Mutating a minibinder against an Amycolatopsis repressor-like protein

The target is the tetracyclin repressor-like C-terminal domain-containing protein from Amycolatopsis.

Target sequence: MPDSGTLRDDLLAYATSLAKYLTSPAGNALDRTLASAGDDPITQQLRDQYWDARYAQPGQIAAWAVKRGELPEATDPRFVLELLVAPPHFRIVLTREPLDPDLPARIVDALLHGLLPAADGPPRSRLS

Starting binder sequence: MKEKDKIKARVLKFVKVALRAAKDHPTDKEDILIALEPLLVFAKDLPDDDEIRKAIQEIKKRAQ

Here is the predicted structure of the unmutated complex.
């Protein structure tokens, strides 16, 4: 698991690796096979086992960030992970769009900073 | 059919998908093996002639 010393770098490394995997023929085929498999208990057990193992390391990134104070204490590390991984799956596996090489960075920056205009744009505060 | 046999059949399905992808795209096989690691627990006690073990060994071979 990447340990670059910053939350952004760790999330970006994971999202970049995920996007590469999902665009690979094998990664695409495996994820589609899991997603299209039935809902019987055996298949659900295998799907759960696959996802739990696959995402254990990135879940730790978010949990460490909470412990270090880089994310709010009330942060749910599983929800951070879900926000990180859902857009690549939607675009690459479900809608089958081409890889946008900027997608990992766009996901991570939206996750960490939101979508509102950045504070480092035109000066907005005026001392009254 | 025993529950273990049903689980093995399901795992073999995913491993066979991975094997075809590795055959068709040999540069992906390291990523394929990483993706299969969560499922390899079922293969560690299998005999050498088991279909799952054979498929994993074939993925590990270099495509030439």

Every structure and binding effect here is a computational prediction, and none was measured in an experiment.

I'm curious: does K6→I in the binder leave the target bound more firmly than the running best, for now the starting design, does?

Prediction: No, less firmly. K6, in the binder's first helix, rests against target I42, and the mutant has no reliably modelled pose. Isoleucine might seem a natural partner for I42, but it is shorter than lysine and uncharged, and either difference could matter.

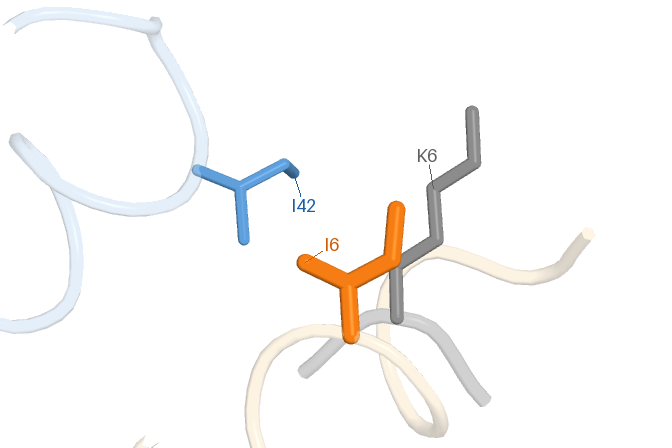
K6→I beside target I42, with the old side chain gray, the new one orange and target residues blue. Throughout, dashed lines are the polar contacts of just the one model drawn; the discussion ignores those that don't recur across predictions.

I34→E: keep or toss, binding-wise?

Prediction: Toss; binding worsens. I34, in the binder's second helix, has no consistent contact with the target in this design. With a charged glutamate there, the binder cannot be placed with confidence, and the contacts do not explain why.

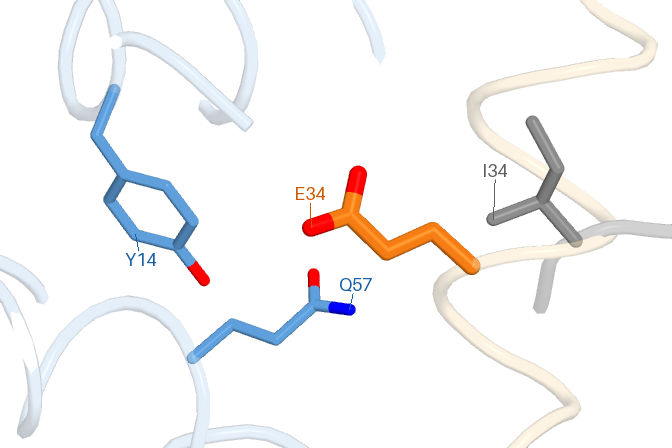
I34→E with target Y14 and Q57.

How should the I7→P + V11→L mutant be ranked against the running best in binding the target?

Prediction: Below it. In the first helix, I7 grazes target I42 and Q45, while V11 sits against target L46. The mutant's pose is uncertain. Proline lacks the backbone NH that a helix uses for hydrogen bonding, which makes it a plausible culprit, but the larger leucine could also contribute.

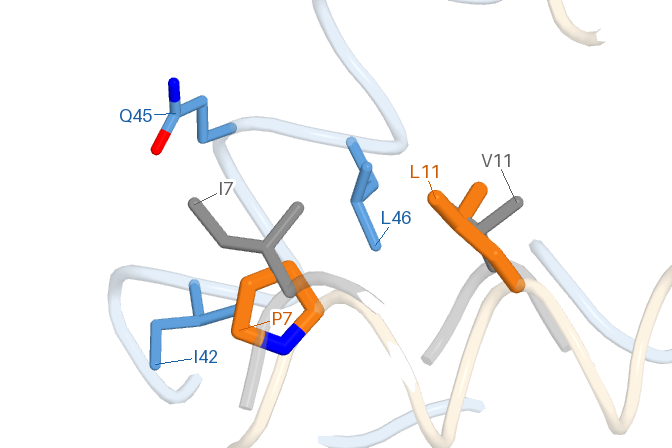
I7→P + V11→L, laid onto the earlier design's pose, with target I42, Q45 and L46.

Is the F14→M + A21→G mutant a gain, a loss or neutral for binding?

Prediction: Loss. F14 fills a largely hydrophobic patch formed by target L30, T33, L34 and L46, and A21, further along the first helix, touches target A26. No dependable pose emerges for the mutant. Methionine gives up the broad ring, and glycine removes a methyl group and tends to loosen helices, so either may be responsible.

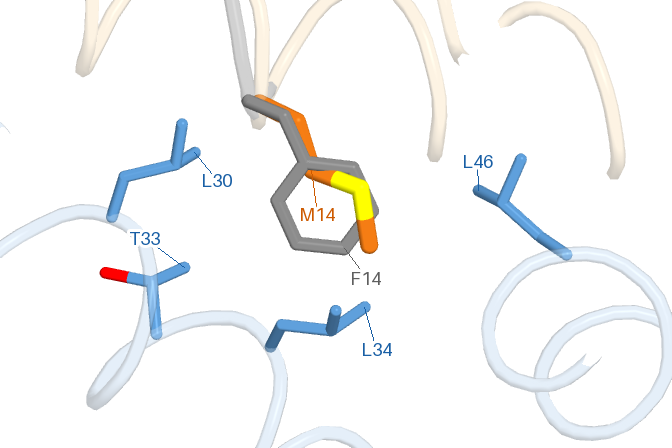
F14→M with target L30, T33, L34 and L46.

Does I32→L + P38→R leave the target bound more firmly than the running best does?

Prediction: No, less firmly. Both positions lie in the second helix, where I32 only brushes target A26 and P38 lies against target A53. The mutant's placement is unreliable. Arginine would bring a long, positive side chain near target R54, a possible source of repulsion, though this pair cannot separate the two mutations.

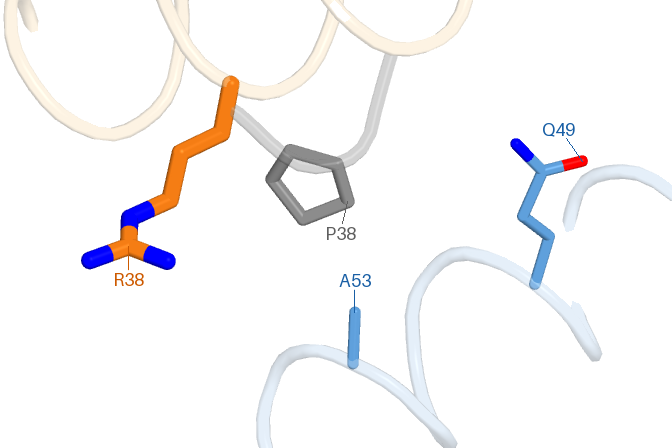
P38→R, laid onto the earlier design's pose, with target Q49 and A53.

P38→L alone: keep or toss?

Prediction: Toss; binding worsens. The compact proline against target A53 gives way to a bulkier hydrocarbon, and again there is no trustworthy pose. Extra hydrophobic bulk does not appear to be what this spot needs.

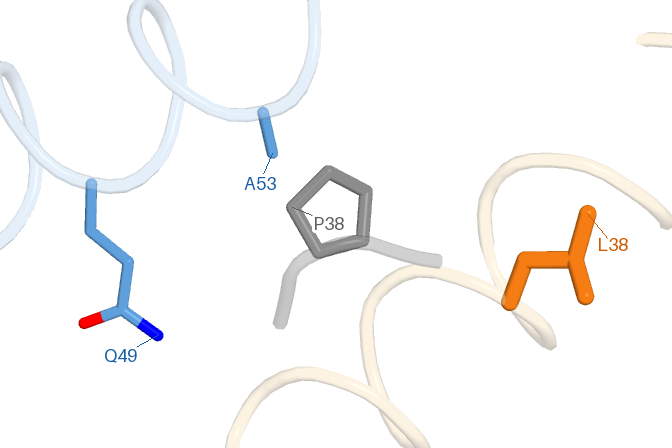
P38→L, laid onto the earlier design's pose, with target Q49 and A53.

Where should F14→H + V41→A rank against the running best in binding?

Prediction: Below it. The mutant has no well-defined position on the target. Histidine keeps a ring at 14, but a smaller, more polar one, probably a poorer match for the target's three leucines there. V41, in the second helix, only skims target Q49, yet its shortening cannot be cleared of blame.

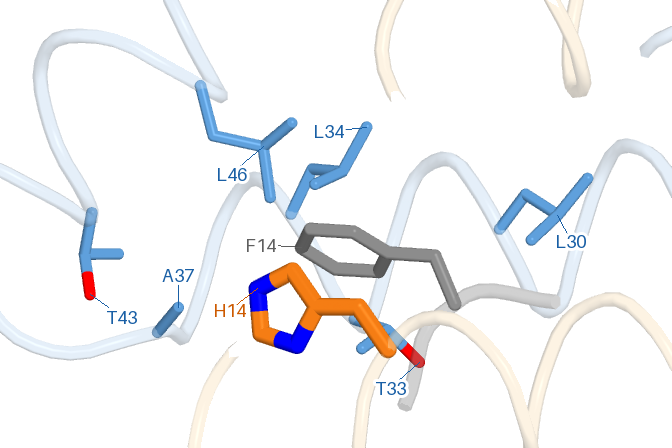
F14→H with target L30, T33, L34, A37, T43 and L46.

Which label fits H25→Q + D31→S for binding: gain, loss or neutral?

Prediction: Gain, and a large one. In the loop between the binder's helices, Q25 lies against target P25 as the histidine did. In the second helix, S31 settles against target Y21, which the aspartate hardly reached. Binder T27 now packs against target A26 and hydrogen-bonds to its backbone, and binder D28 forms a salt bridge with target K20.

A small, uncharged residue at 31 may let the loop seat more closely, although the credit belongs to the pair. This mutant becomes the running best.

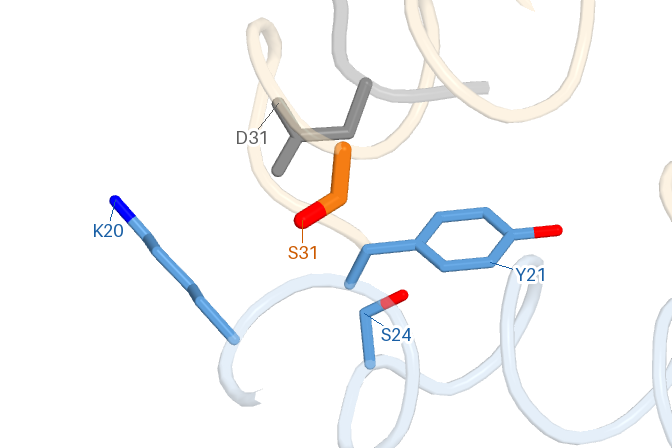
D31→S with target K20, Y21 and S24.

Does R10→L + F14→I give a firmer hold on the target than the running best has?

Prediction: No, a weaker one. R10, in the first helix, makes a salt bridge with target D40 and a hydrogen bond to T43. Leucine can make neither and merely leans on target T43 and L46. I14 reaches only target L30, whereas F14 here spans T33, L34, A37 and L46. New contacts from binder E3, A21 and E30 apparently do not compensate.

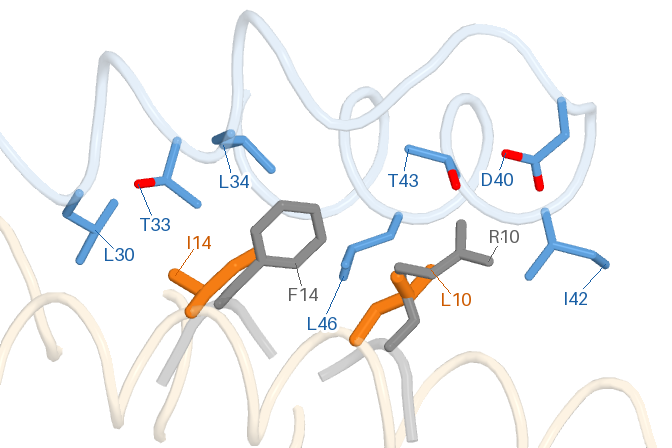
R10→L + F14→I with target L30, T33, L34, D40, I42, T43 and L46.

A18→T + S31→F: keep or toss, as far as binding goes?

Prediction: Toss; binding worsens greatly. Position 18, in the first helix, stays marginal, grazing target L30 instead of A26. F31 reaches target S17, L18, Y21 and R54, but the binder shifts, losing T27's hold on target A26 and D28's salt bridge with target K20. The ring may pry the loop away, so a residue can gain neighbors while the interface suffers.

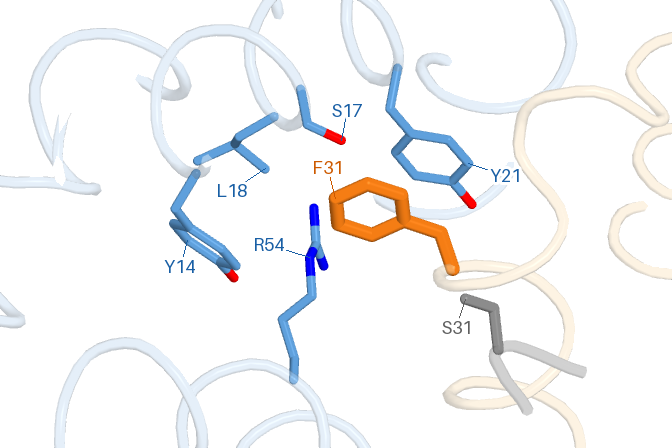
S31→F, with the old binder laid onto the new pose, and target Y14, S17, L18, Y21 and R54.

How should P38→D + F42→L be ranked against the running best in binding?

Prediction: Above it. P38 simply rested on target Y50 and A53. D38 keeps the Y50 contact and adds a hydrogen bond to target Y21 and a salt bridge with R54, partners well suited to a carboxylate. Further along the second helix, L42 retains the phenylalanine's contact with target L46 but not Q49.

Binder L39 moves from target Y50 to L30, while binder A21 and K44 pick up target P25 and Q49, respectively. The new polar bonds are a likely source of the gain, but neither mutation is tested alone. Both enter the running best.

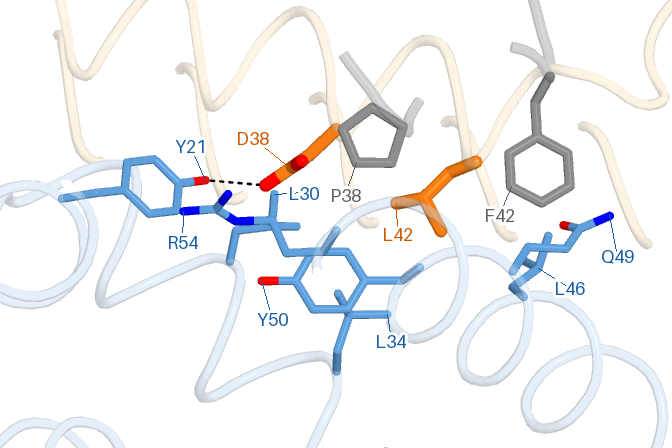
P38→D + F42→L with target Y21, L30, L34, L46, Q49, Y50 and R54.

Gain, loss or neutral: what does E30→R + D38→E do to binding?

Prediction: A large loss, with no credible pose. E30, in the second helix, hydrogen-bonds to target S17 and pairs with target K20, so arginine would put like charges together. Glutamate at 38 keeps the charge, but its extra carbon may spoil the fit to target Y21 and R54. Either could account for the result.

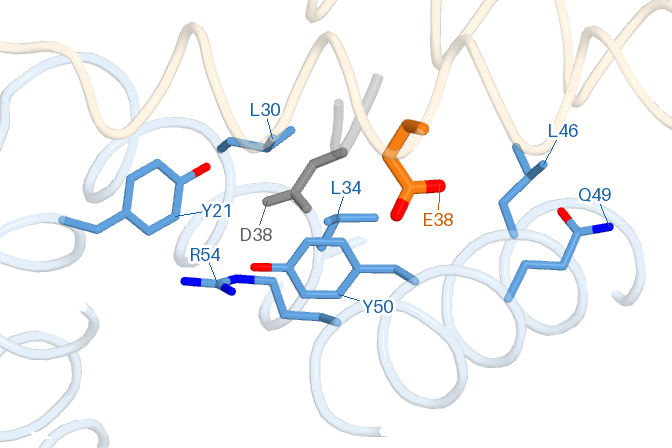
D38→E, laid onto the earlier design's pose, with target Y21, L30, L34, L46, Q49, Y50 and R54.

I wonder, is the target bound more firmly with R10→Y + S31→F than with the running best?

Prediction: No, far less firmly, and the pose is in doubt. Tyrosine cannot reproduce R10's salt bridge with target D40, and phenylalanine again puts bulk where serine fits against target Y21. Each position has already featured in a losing pair, so both remain suspects.

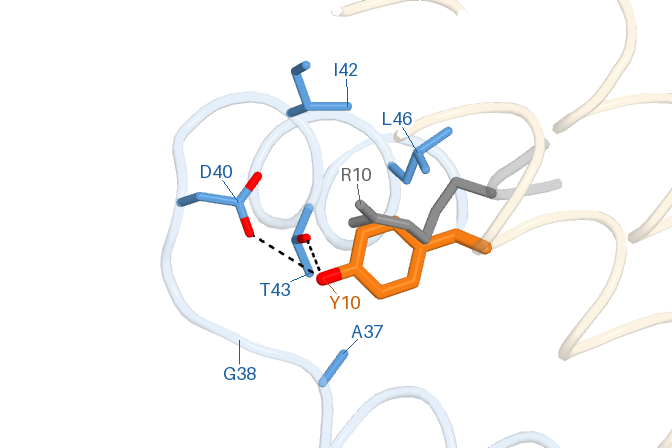
R10→Y with target A37, G38, D40, I42, T43 and L46.

A22→L + S31→N: keep or toss for binding?

Prediction: Toss; binding is much worse. A22, near the end of the first helix, just brushes target A26, and S31 sits against target Y21. Both replacements are larger and might crowd the area around the loop, but without a reliable pose that is only an inference.

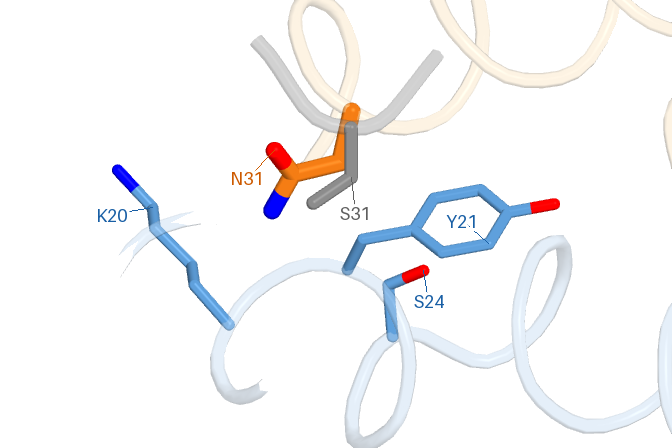
S31→N with target K20, Y21 and S24.

Where does I32→L alone rank against the running best in binding?

Prediction: Above it. I32 scarcely meets target A26, and L32 has no lasting contact with the target, so the interface offers no explanation. Leucine generally favors helices more than isoleucine does and may steady the binder itself. The mutation, earlier part of a losing pair with P38→R, now joins the running best.

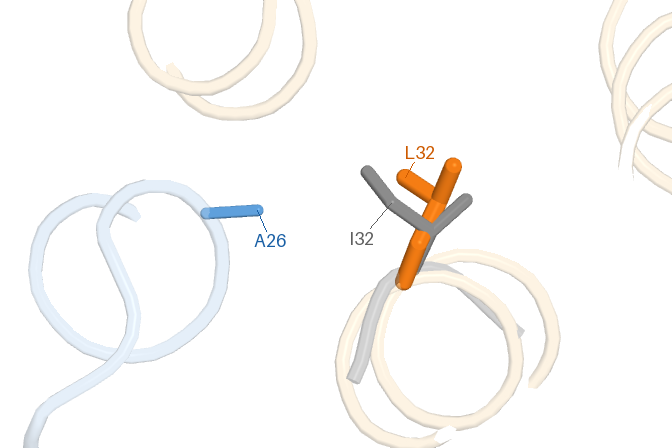
I32→L with target A26.

Should E3→D + I7→L be labelled a gain, a loss or neutral for binding?

Prediction: Neutral. Early in the first helix, D3 grazes target I42 just as E3 did. L7 packs more fully against target I42 and L46 than I7 does, but binder F14 loses target L46, and binder D45 loses its hydrogen bond to target Q45. These changes may roughly cancel, and the running best stands.

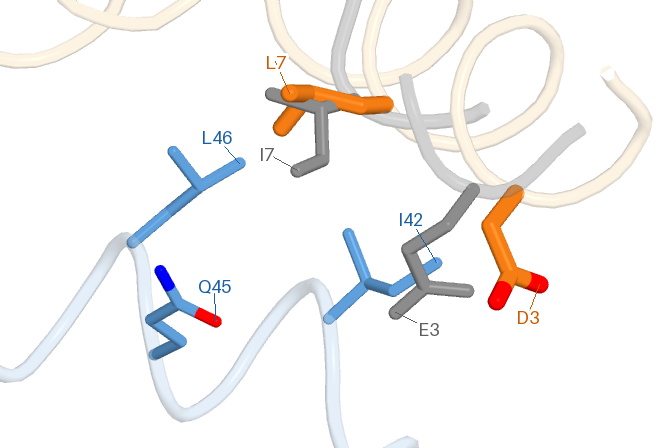
E3→D + I7→L with target I42, Q45 and L46.

Does I34→E, made on the present running best, leave the target bound more firmly?

Prediction: No, about as firmly. I34 now lies against target Y21. Glutamate keeps that contact and adds a salt bridge with target R54, while binder D38 gains target L30 and binder D28 loses its packing against target K20. Target R54 already has a partner in D38, so a second may add little.

The mutation is not carried forward. It was a predicted loss in the starting design, which shows how an effect can depend on the surrounding sequence.

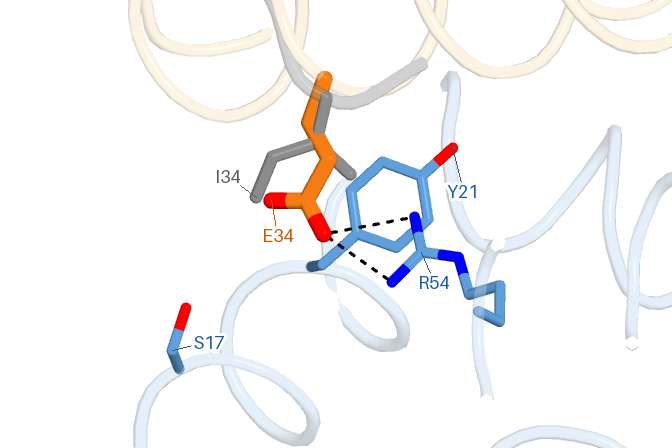
I34→E with target S17, Y21 and R54.

S31→E + I34→E: binding-wise, keep or toss?

Prediction: Toss; binding worsens sharply. E34 again pairs with target R54, but E31 meets target S24 instead of Y21. Binder T27 loses both its hydrogen bond and its packing with target A26, and D28 no longer packs against target K20. Since I34→E alone is neutral, S31→E is the likely cause, probably because the longer, charged side chain unseats the loop.

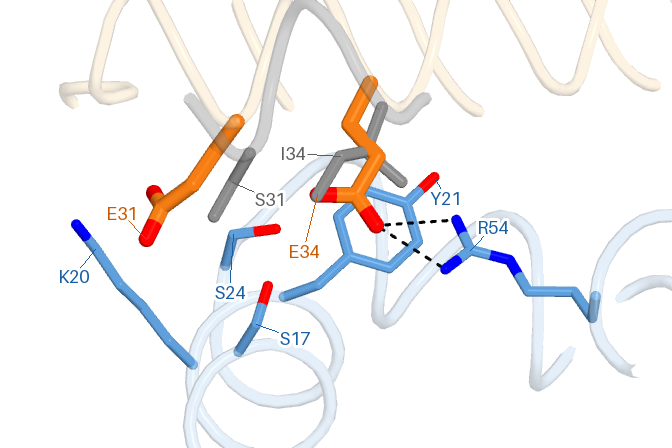
S31→E + I34→E with target S17, K20, Y21, S24 and R54.

How should L42→A be ranked against the running best in binding?

Prediction: Far below it. L42 lies against target L34 and L46, whereas alanine only just reaches L46. Binder D38 gains a hydrogen bond to target Y50, but that seems a poor exchange for leaving the hydrophobic patch underfilled.

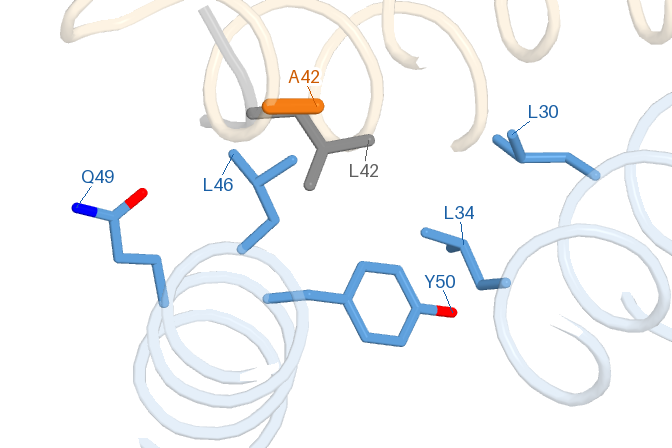
L42→A with target L30, L34, L46, Q49 and Y50.

The best design overall carries H25→Q + D31→S + I32→L + P38→D + F42→L. It has a confidently modelled interface and is predicted to bind far better than the start.

Final binder sequence: MKEKDKIKARVLKFVKVALRAAKDQPTDKESLLIALEDLLVLAKDLPDDDEIRKAIQEIKKRAQ

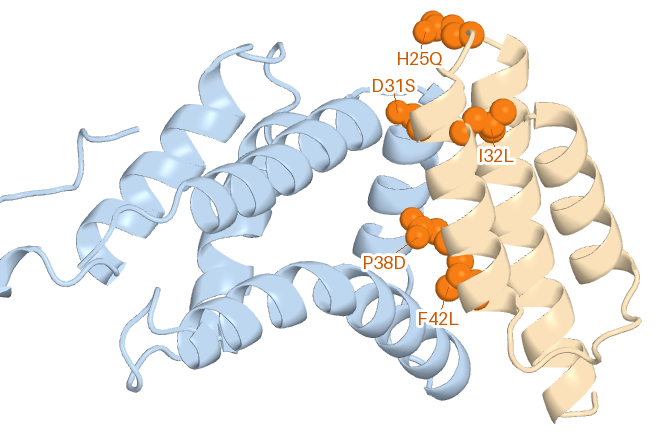
The final complex, with the target pale blue, the binder pale orange and side chains that differ from the start as orange spheres.

The predictions favor a binder that covers the target's L30, L34 and L46 with sizeable hydrophobic side chains: phenylalanine at 14 and leucine at 42, supported by V11 and L39. Around this patch they favor matched charges, with binder R10 facing target D40, binder D28 and E30 facing target K20, and aspartate at 38 reaching target Y21 and R54. They also favor a small serine at 31 against target Y21, with binder T27 bonded to the backbone of target A26, along with lysine at 6 and leucine at 32.

The predictions disfavor shrinking 42 to alanine, putting leucine at 38 and enlarging 31. Replacing F14 or R10, reversing the charge at 30 and putting proline in the first helix also look unfavorable, though each appears only alongside a second mutation. Added contacts alone are no promise of better predicted binding, especially when they displace existing ones.